Mutational analysis of a minibinder against a Chitinophaga protein

The target is a mannosyl-glycoprotein endo-beta-N-acetylglucosamidase-like domain-containing protein from Chitinophaga.

Target sequence: MFSRGWFCAVLCMLILFGNSAYSQSKNRYVSKYSETAIALMNETGIPASVILGIAMLESGMGTSKNARLLHNHFGIVGSNKLHKKKGVTYRSRYREFASDDASFQFFAKMVMKKKYYSKMKGDAKYKDWLKHMNNSGYSAAGHEWERRVAGMISRYKLYKLDEQMAYSKK

Starting binder: MMSPRARELRELAAELAEHVAIVLPDSPDRLARAQAAIQSFVDDVDAGNGNLSEDEVDDFLDELEDIRNE

Modelled complex:
Amino acid sequence: MFSRGWFCAVLCMLILFGNSAYSQSKNRYVSKYSETAIALMNETGIPASVILGIAMLESGMGTSKNARLLHNHFGIVGSNKLHKKKGVTYRSRYREFASDDASFQFFAKMVMKKKYYSKMKGDAKYKDWLKHMNNSGYSAAGHEWERRVAGMISRYKLYKLDEQMAYSKK
Amino acid sequence: MMSPRARELRELAAELAEHVAIVLPDSPDRLARAQAAIQSFVDDVDAGNGNLSEDEVDDFLDELEDIRNE
């Protein structure tokens, strides 16, 4: 049983509620995952903008095969059961998660294990986070990866979510 | 007039157009092909007032992902 209808079903549910022109983001991915990113930010001290910006880049705003078939929004390598999905010929080395939110939680835990995390936790300066992540070899694309993530954060003003940080560094 | 599903699919297309512009700016041939695929999808959405199957939408998403990953 595929979750392909999940993306379309979520969009239909939002329309059924007769969305009004609120001041919140018009981007459907941001609207869907901002609360998850803010909760993780408040738990871990990683800016919501960094979490969402990376997820948007790596998952194609939730449209990638990894996001649709594996709930994997971050391109995390690991085991999957693609070979058991009827009618699915796609094969990859990417990890399967039980839910979309599980991939977000796993990403946050991965970042918490990095040497720069103890220095950066609770710091809302997303450009500094991206620089440290790039310097630690997060992506083989180097500065291009850093520029693309910063582009997502800037385009959708994700840095405004970081204003809600309630993380206490203790 | 435009169905709620047509509006959703147009919004998706607009968001993907922004995404490819961020991801592919140094690849003008790939960017042009991605933009053309998105425009063809919008034309299909308009022609049927959003009456596209989940498989047809997935085929479009797969095409766009293949262009991005070339």

All structures, and the effects of all mutations, are inferred from computational predictions rather than measured.

1. The first round makes I22V in binder helix 1, where Ile22 rests against the target's Arg148, Met152 and Arg155. The mutation is predicted to be tolerated, and the starting design remains the running best. Valine keeps Met152 and Arg155 and exchanges Arg148 for Gly151. Like isoleucine, it is nonpolar and beta-branched (forked next to the backbone), which probably preserves the fit.

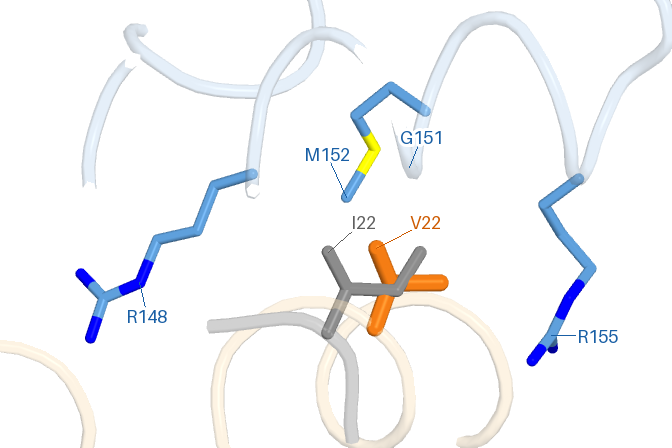
I22V near target Arg148, Gly151, Met152 and Arg155, with the old side chain gray, the new one orange and target residues blue. Only one of the repeated predictions is pictured each time, with dashes for its possible hydrogen bonds; the description keeps to bonds found in a majority of the models.

2. H19R replaces a helix 1 histidine that hydrogen-bonds to the backbone of target Met56 and contacts Gly60, Met61 and Met152. The calculation strongly disfavors it. No reliable binding pose emerges, so the new contacts are unknown. A long, charged side chain plausibly suits this largely nonpolar site poorly.

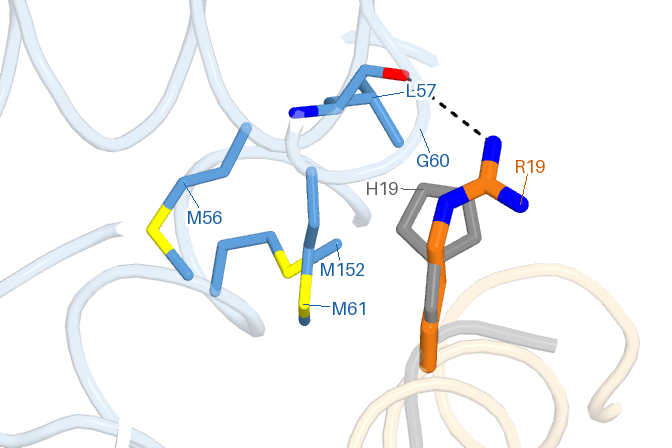
H19R beside target Met56, Leu57, Gly60, Met61 and Met152.

3. N51D changes a binder loop residue with no consistent target contact, while D58Y replaces a helix 3 aspartate salt-bridged to target Arg68. The pair is predicted to be advantageous and becomes the running best. Asp51 also stays clear of the target, Tyr58 lies against Arg68, and binder Asp66 gains a salt bridge to target Lys65. An aromatic ring can pair well with arginine's flat, charged end, but neither mutation is tested alone, so the credit cannot be assigned.

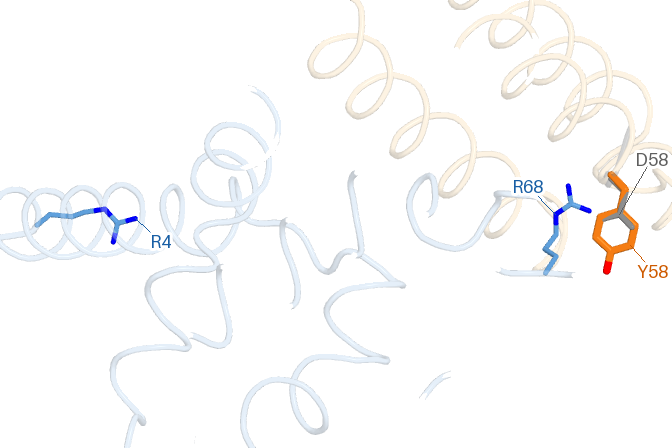
D58Y next to target Arg68.

4. E15R and Y58E are made together. In helix 1, Glu15 contacts target Asn27 and Arg28, hydrogen-bonding to the arginine's backbone and salt-bridging to its side chain; Tyr58 rests on Arg68. Predicted affinity falls sharply. The pose shifts, and although Glu58 forms a salt bridge with Arg68, Arg15 leaves Arg28 and touches Asn27 and Met61. Charge repulsion from Arg28 may contribute, though the two effects are not separated.

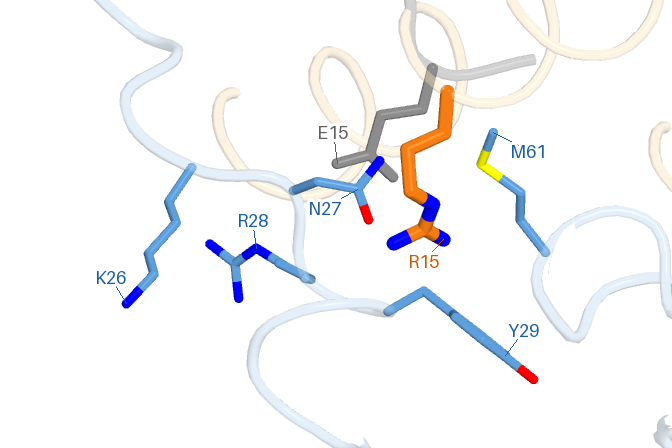
E15R among target Lys26, Asn27, Arg28, Tyr29 and Met61.

5. This round combines L12E, at a helix 1 leucine touching target Arg28, with Y58E, at the tyrosine against Arg68. The variant is predicted to bind more weakly. Glu12 touches Arg28 without forming a salt bridge, and Glu58 only grazes Arg68. Either mutation could be responsible, but placing acids near arginines evidently does not guarantee a gain.

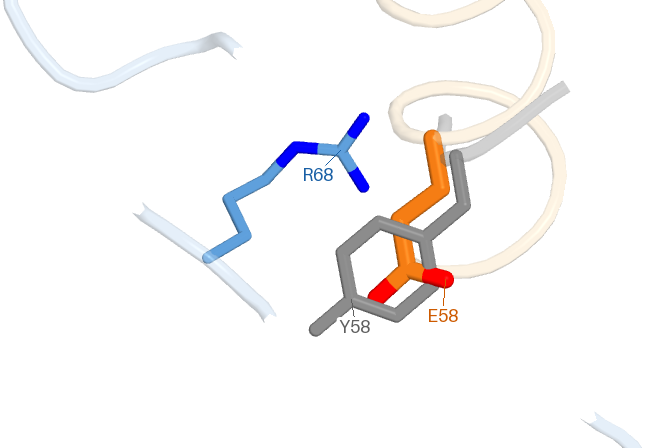
Y58E beside target Arg68.

6. I22L alters the isoleucine lying against target Arg148, Gly151, Met152 and Arg155. It comes with E65Y in helix 3, where the binder's Glu65 touches target Ser64 and Lys65 and hydrogen-bonds to the lysine's backbone. Together they are predicted to be harmful. Leu22 gives up Arg148 and Gly151 and reaches Tyr156, while Tyr65 keeps only Ser64, and binder Asp66 loses its salt bridge. Leucine's different branching or the lost polar contacts could account for the decline.

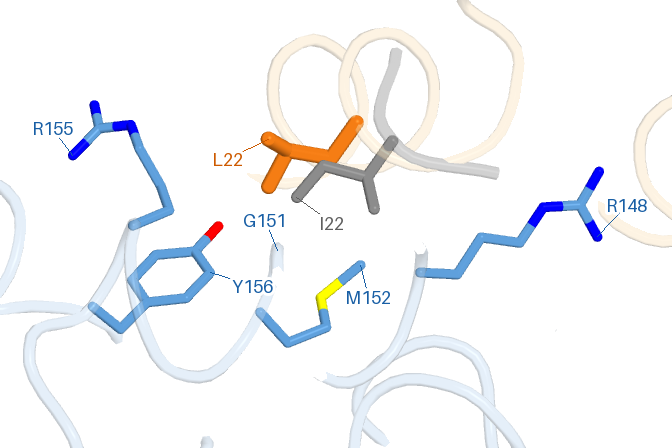
I22L with target Arg148, Gly151, Met152, Arg155 and Tyr156.

7. M1S changes the binder's first residue, which has no stable contact with the target. It is predicted to be harmless, and the running best is unchanged. Serine makes no lasting contact either, consistent with a position outside the interface.

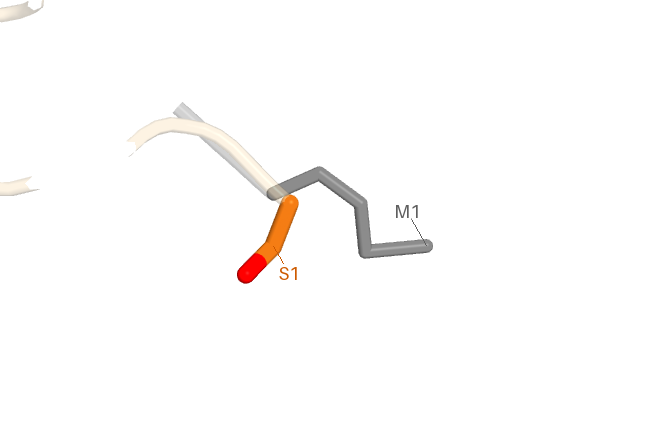
M1S, with no target residue close enough to draw.

8. E15Y and E18M replace two helix 1 acids: Glu15, paired with target Arg28, and Glu18, which salt-bridges to Arg155 and hydrogen-bonds to Tyr156. The combination is predicted to be severely damaging. The calculation finds no dependable pose, possibly because two charge pairs that position the helix are removed at once.

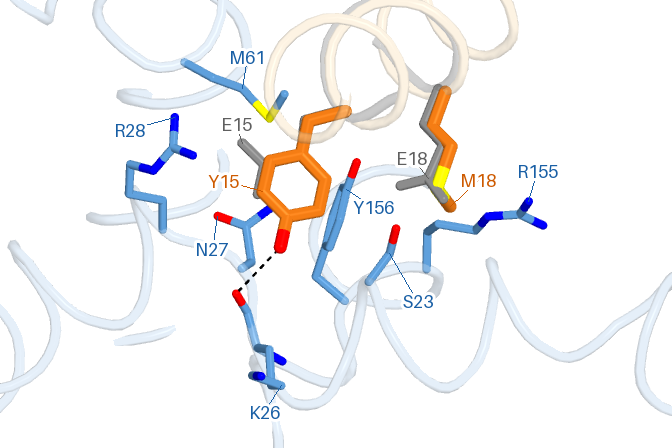
E15Y and E18M near target Asn27, Arg28, Arg155 and Tyr156.

9. E15D shortens the acid that contacts target Asn27 and Arg28 by one carbon. Predicted affinity falls. Asp15 hydrogen-bonds to Asn27 but loses every contact with Arg28, although binder Glu8 picks up a salt bridge to that arginine. With the charge conserved, the result suggests that glutamate's reach matters.

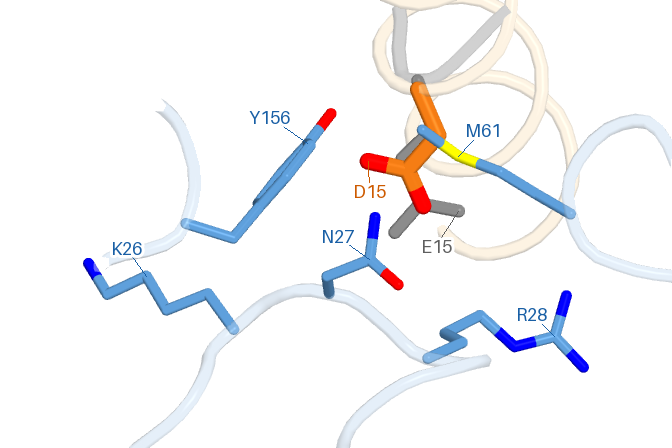
E15D beside target Asn27 and Arg28.

10. I22S puts a small polar residue in place of the isoleucine covering target Arg148, Gly151, Met152 and Arg155. This variant is predicted to bind much more weakly. Serine only brushes Met152 and Arg155. Because valine is tolerated here, the likely cause is too little nonpolar bulk to cover the patch.

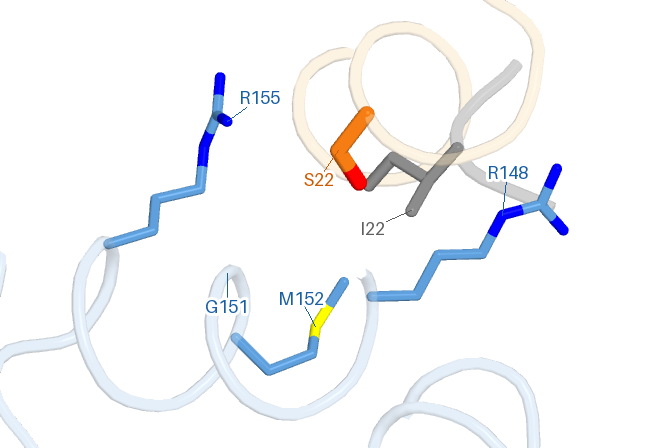
I22S facing target Arg148, Gly151, Met152 and Arg155.

11. E15I and Y58S replace the binder's partners for target Arg28 and Arg68, respectively. The pair is strongly disfavored by the calculation. Ile15 touches Asn27 and Met61 but not Arg28, and Ser58 hydrogen-bonds to Arg68 in place of the ring contact. Losing the hold on Arg28 probably contributes, as it appears to with E15D, but serine's share is unknown.

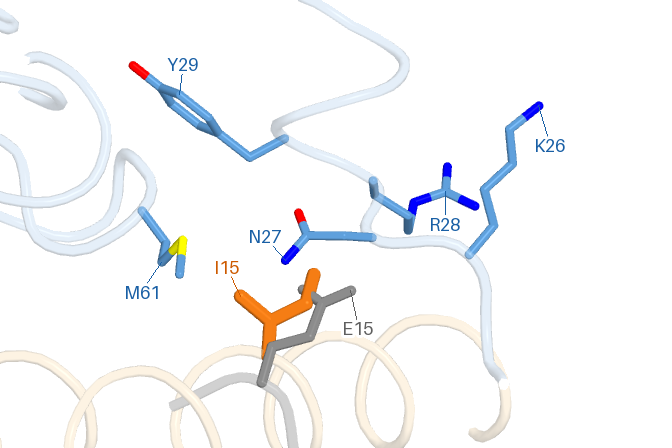
E15I near target Asn27, Arg28 and Met61.

12. I22M and Y58M place methionines at the isoleucine centered on target Met152 and the tyrosine against Arg68. The double mutation is predicted to be damaging. Met58 still touches Arg68, while Met22, like leucine, loses Arg148 and Gly151 and gains Tyr156. Binder Glu15 also loses its salt bridge. Flexible chains may fit less snugly than the rigid groups they replace, though neither change is isolated.

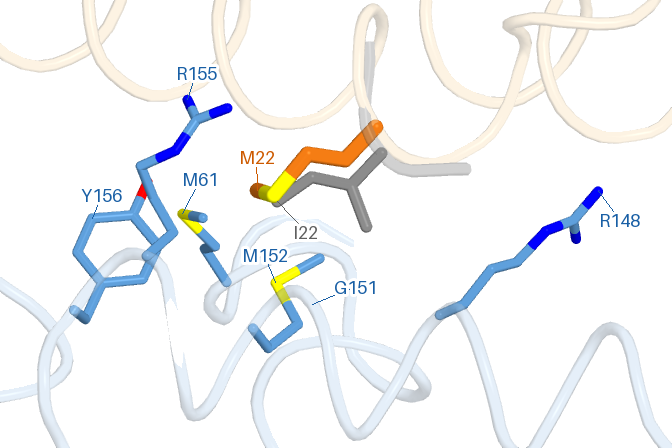
I22M among target Arg148, Gly151, Met152, Arg155 and Tyr156.

13. E18L alone replaces the glutamate that bonds with target Arg155 and Tyr156. A steep fall in predicted affinity follows. Leucine lies against Tyr156 but can form neither the salt bridge nor the hydrogen bond. These polar interactions seem worth far more than nonpolar contact here, which also fits round 8.

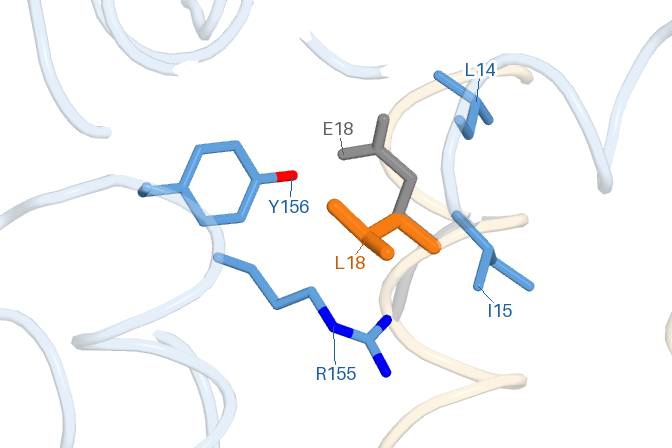
E18L near target Arg155 and Tyr156, with the old binder laid onto the new pose.

14. L16V shortens a helix 1 leucine that rests on target Thr63. The mutation is predicted to be harmful. Valine scarcely reaches Thr63, so reduced packing may be the cause; its lower preference for helices could also play a part.

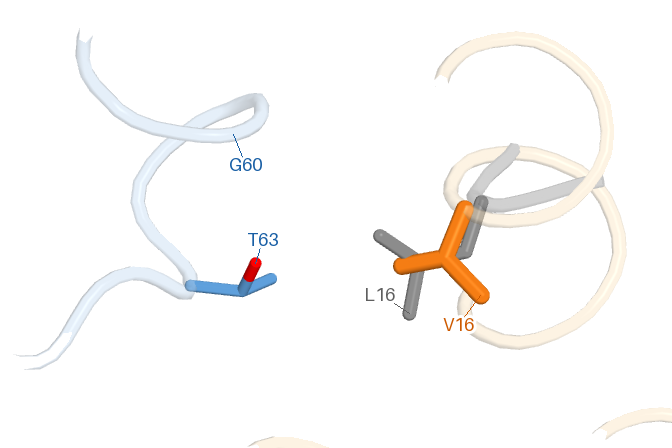
L16V beside target Gly60 and Thr63.

15. H19F replaces the histidine that, in the running best, hydrogen-bonds to the backbones of target Met56 and Leu57 and touches Gly60, Met61 and Met152. The variant is predicted to bind more tightly and is carried forward. Phenylalanine gives up the hydrogen bonds and packs against Leu57, Gly60, Met61 and Met152, while binder Glu65 gains a salt bridge to target Lys65. A larger, nonpolar ring probably suits this methionine-lined site better, consistent with the result for arginine.

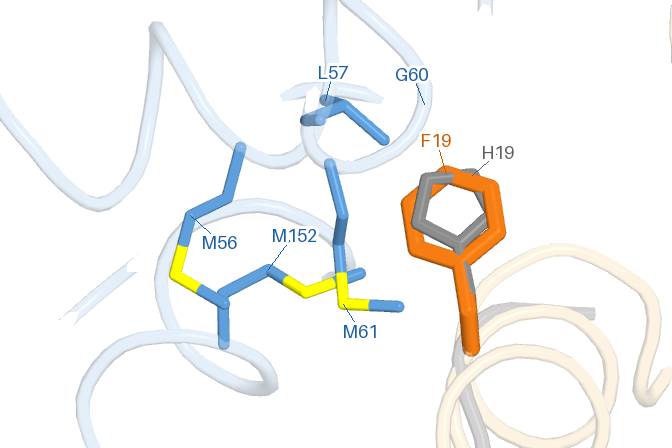
H19F among target Met56, Leu57, Gly60, Met61 and Met152.

16. F19K changes the ring seated among target Leu57, Gly60, Met61 and Met152, and D62R changes a helix 3 aspartate that touches target Lys65 and salt-bridges to Arg68. The pair is predicted to be very damaging. No credible pose is obtained. Either change could be responsible, since one brings charge to a nonpolar site and the other sets a positive charge beside two more.

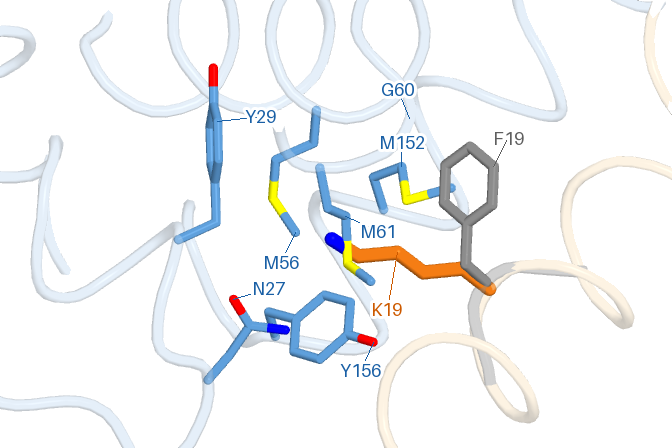
F19K near target Met56, Gly60, Met61 and Met152, with the variant laid onto the earlier design's pose.

17. D62Q substitutes a neutral amide for the aspartate next to target Lys65 and Arg68. The calculation disfavors it. Gln62 hydrogen-bonds to Lys65, but the Arg68 salt bridge disappears, as do those from binder Glu65 and Asp66 to Lys65. Asp62 therefore appears to support a wider network of charge pairs.

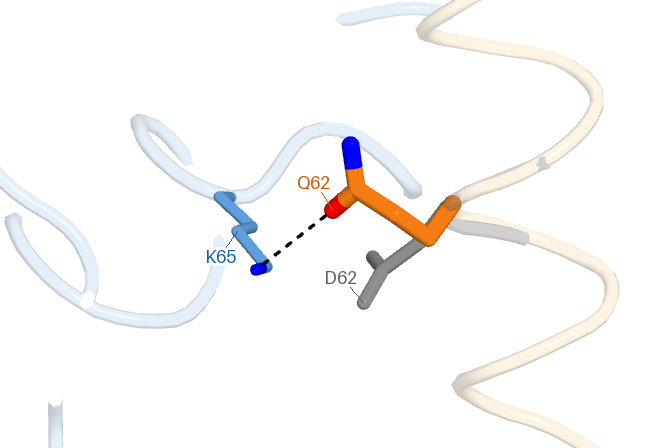
D62Q beside target Lys65, with the old binder laid onto the new pose.

The best design overall comes from round 15 and carries H19F, N51D and D58Y. It is strongly favored over the starting binder, and its interface is predicted with confidence.

Final binder: MMSPRARELRELAAELAEFVAIVLPDSPDRLARAQAAIQSFVDDVDAGNGDLSEDEVYDFLDELEDIRNE

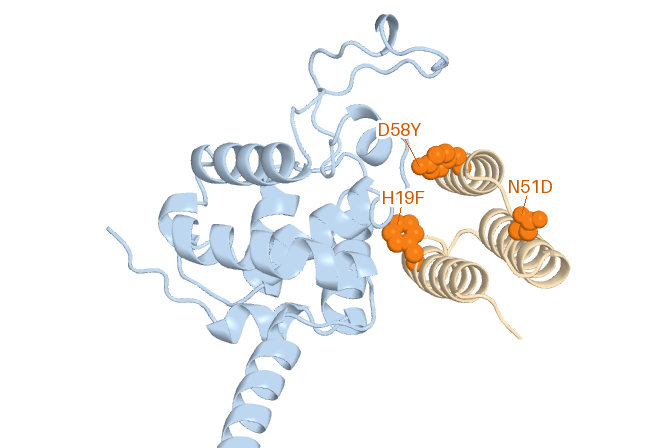
The final complex, with the target pale blue, the binder pale orange and side chains that differ from the start as orange spheres.

Against this target, the predictions favor a nonpolar center flanked by acids. On binder helix 1, position 19 does best with phenylalanine against target Leu57, Gly60, Met61 and Met152. Position 22 suits isoleucine or valine against Met152 and Arg155, and position 16 prefers leucine to valine. Glutamates at 15 and 18 pair with target Arg28 and Arg155, and even aspartate falls short at 15.

On binder helix 3, the favored arrangement has Asp62, Glu65 and Asp66 facing the target's Lys65 and Arg68, with Tyr58 against Arg68. Direct support is clearest for Asp62, since positions 58 and 65 change only in paired mutations and 66 is never varied. The predictions argue against positive charge at 19, a small polar residue at 22, and removing the acids at 15, 18 or 62.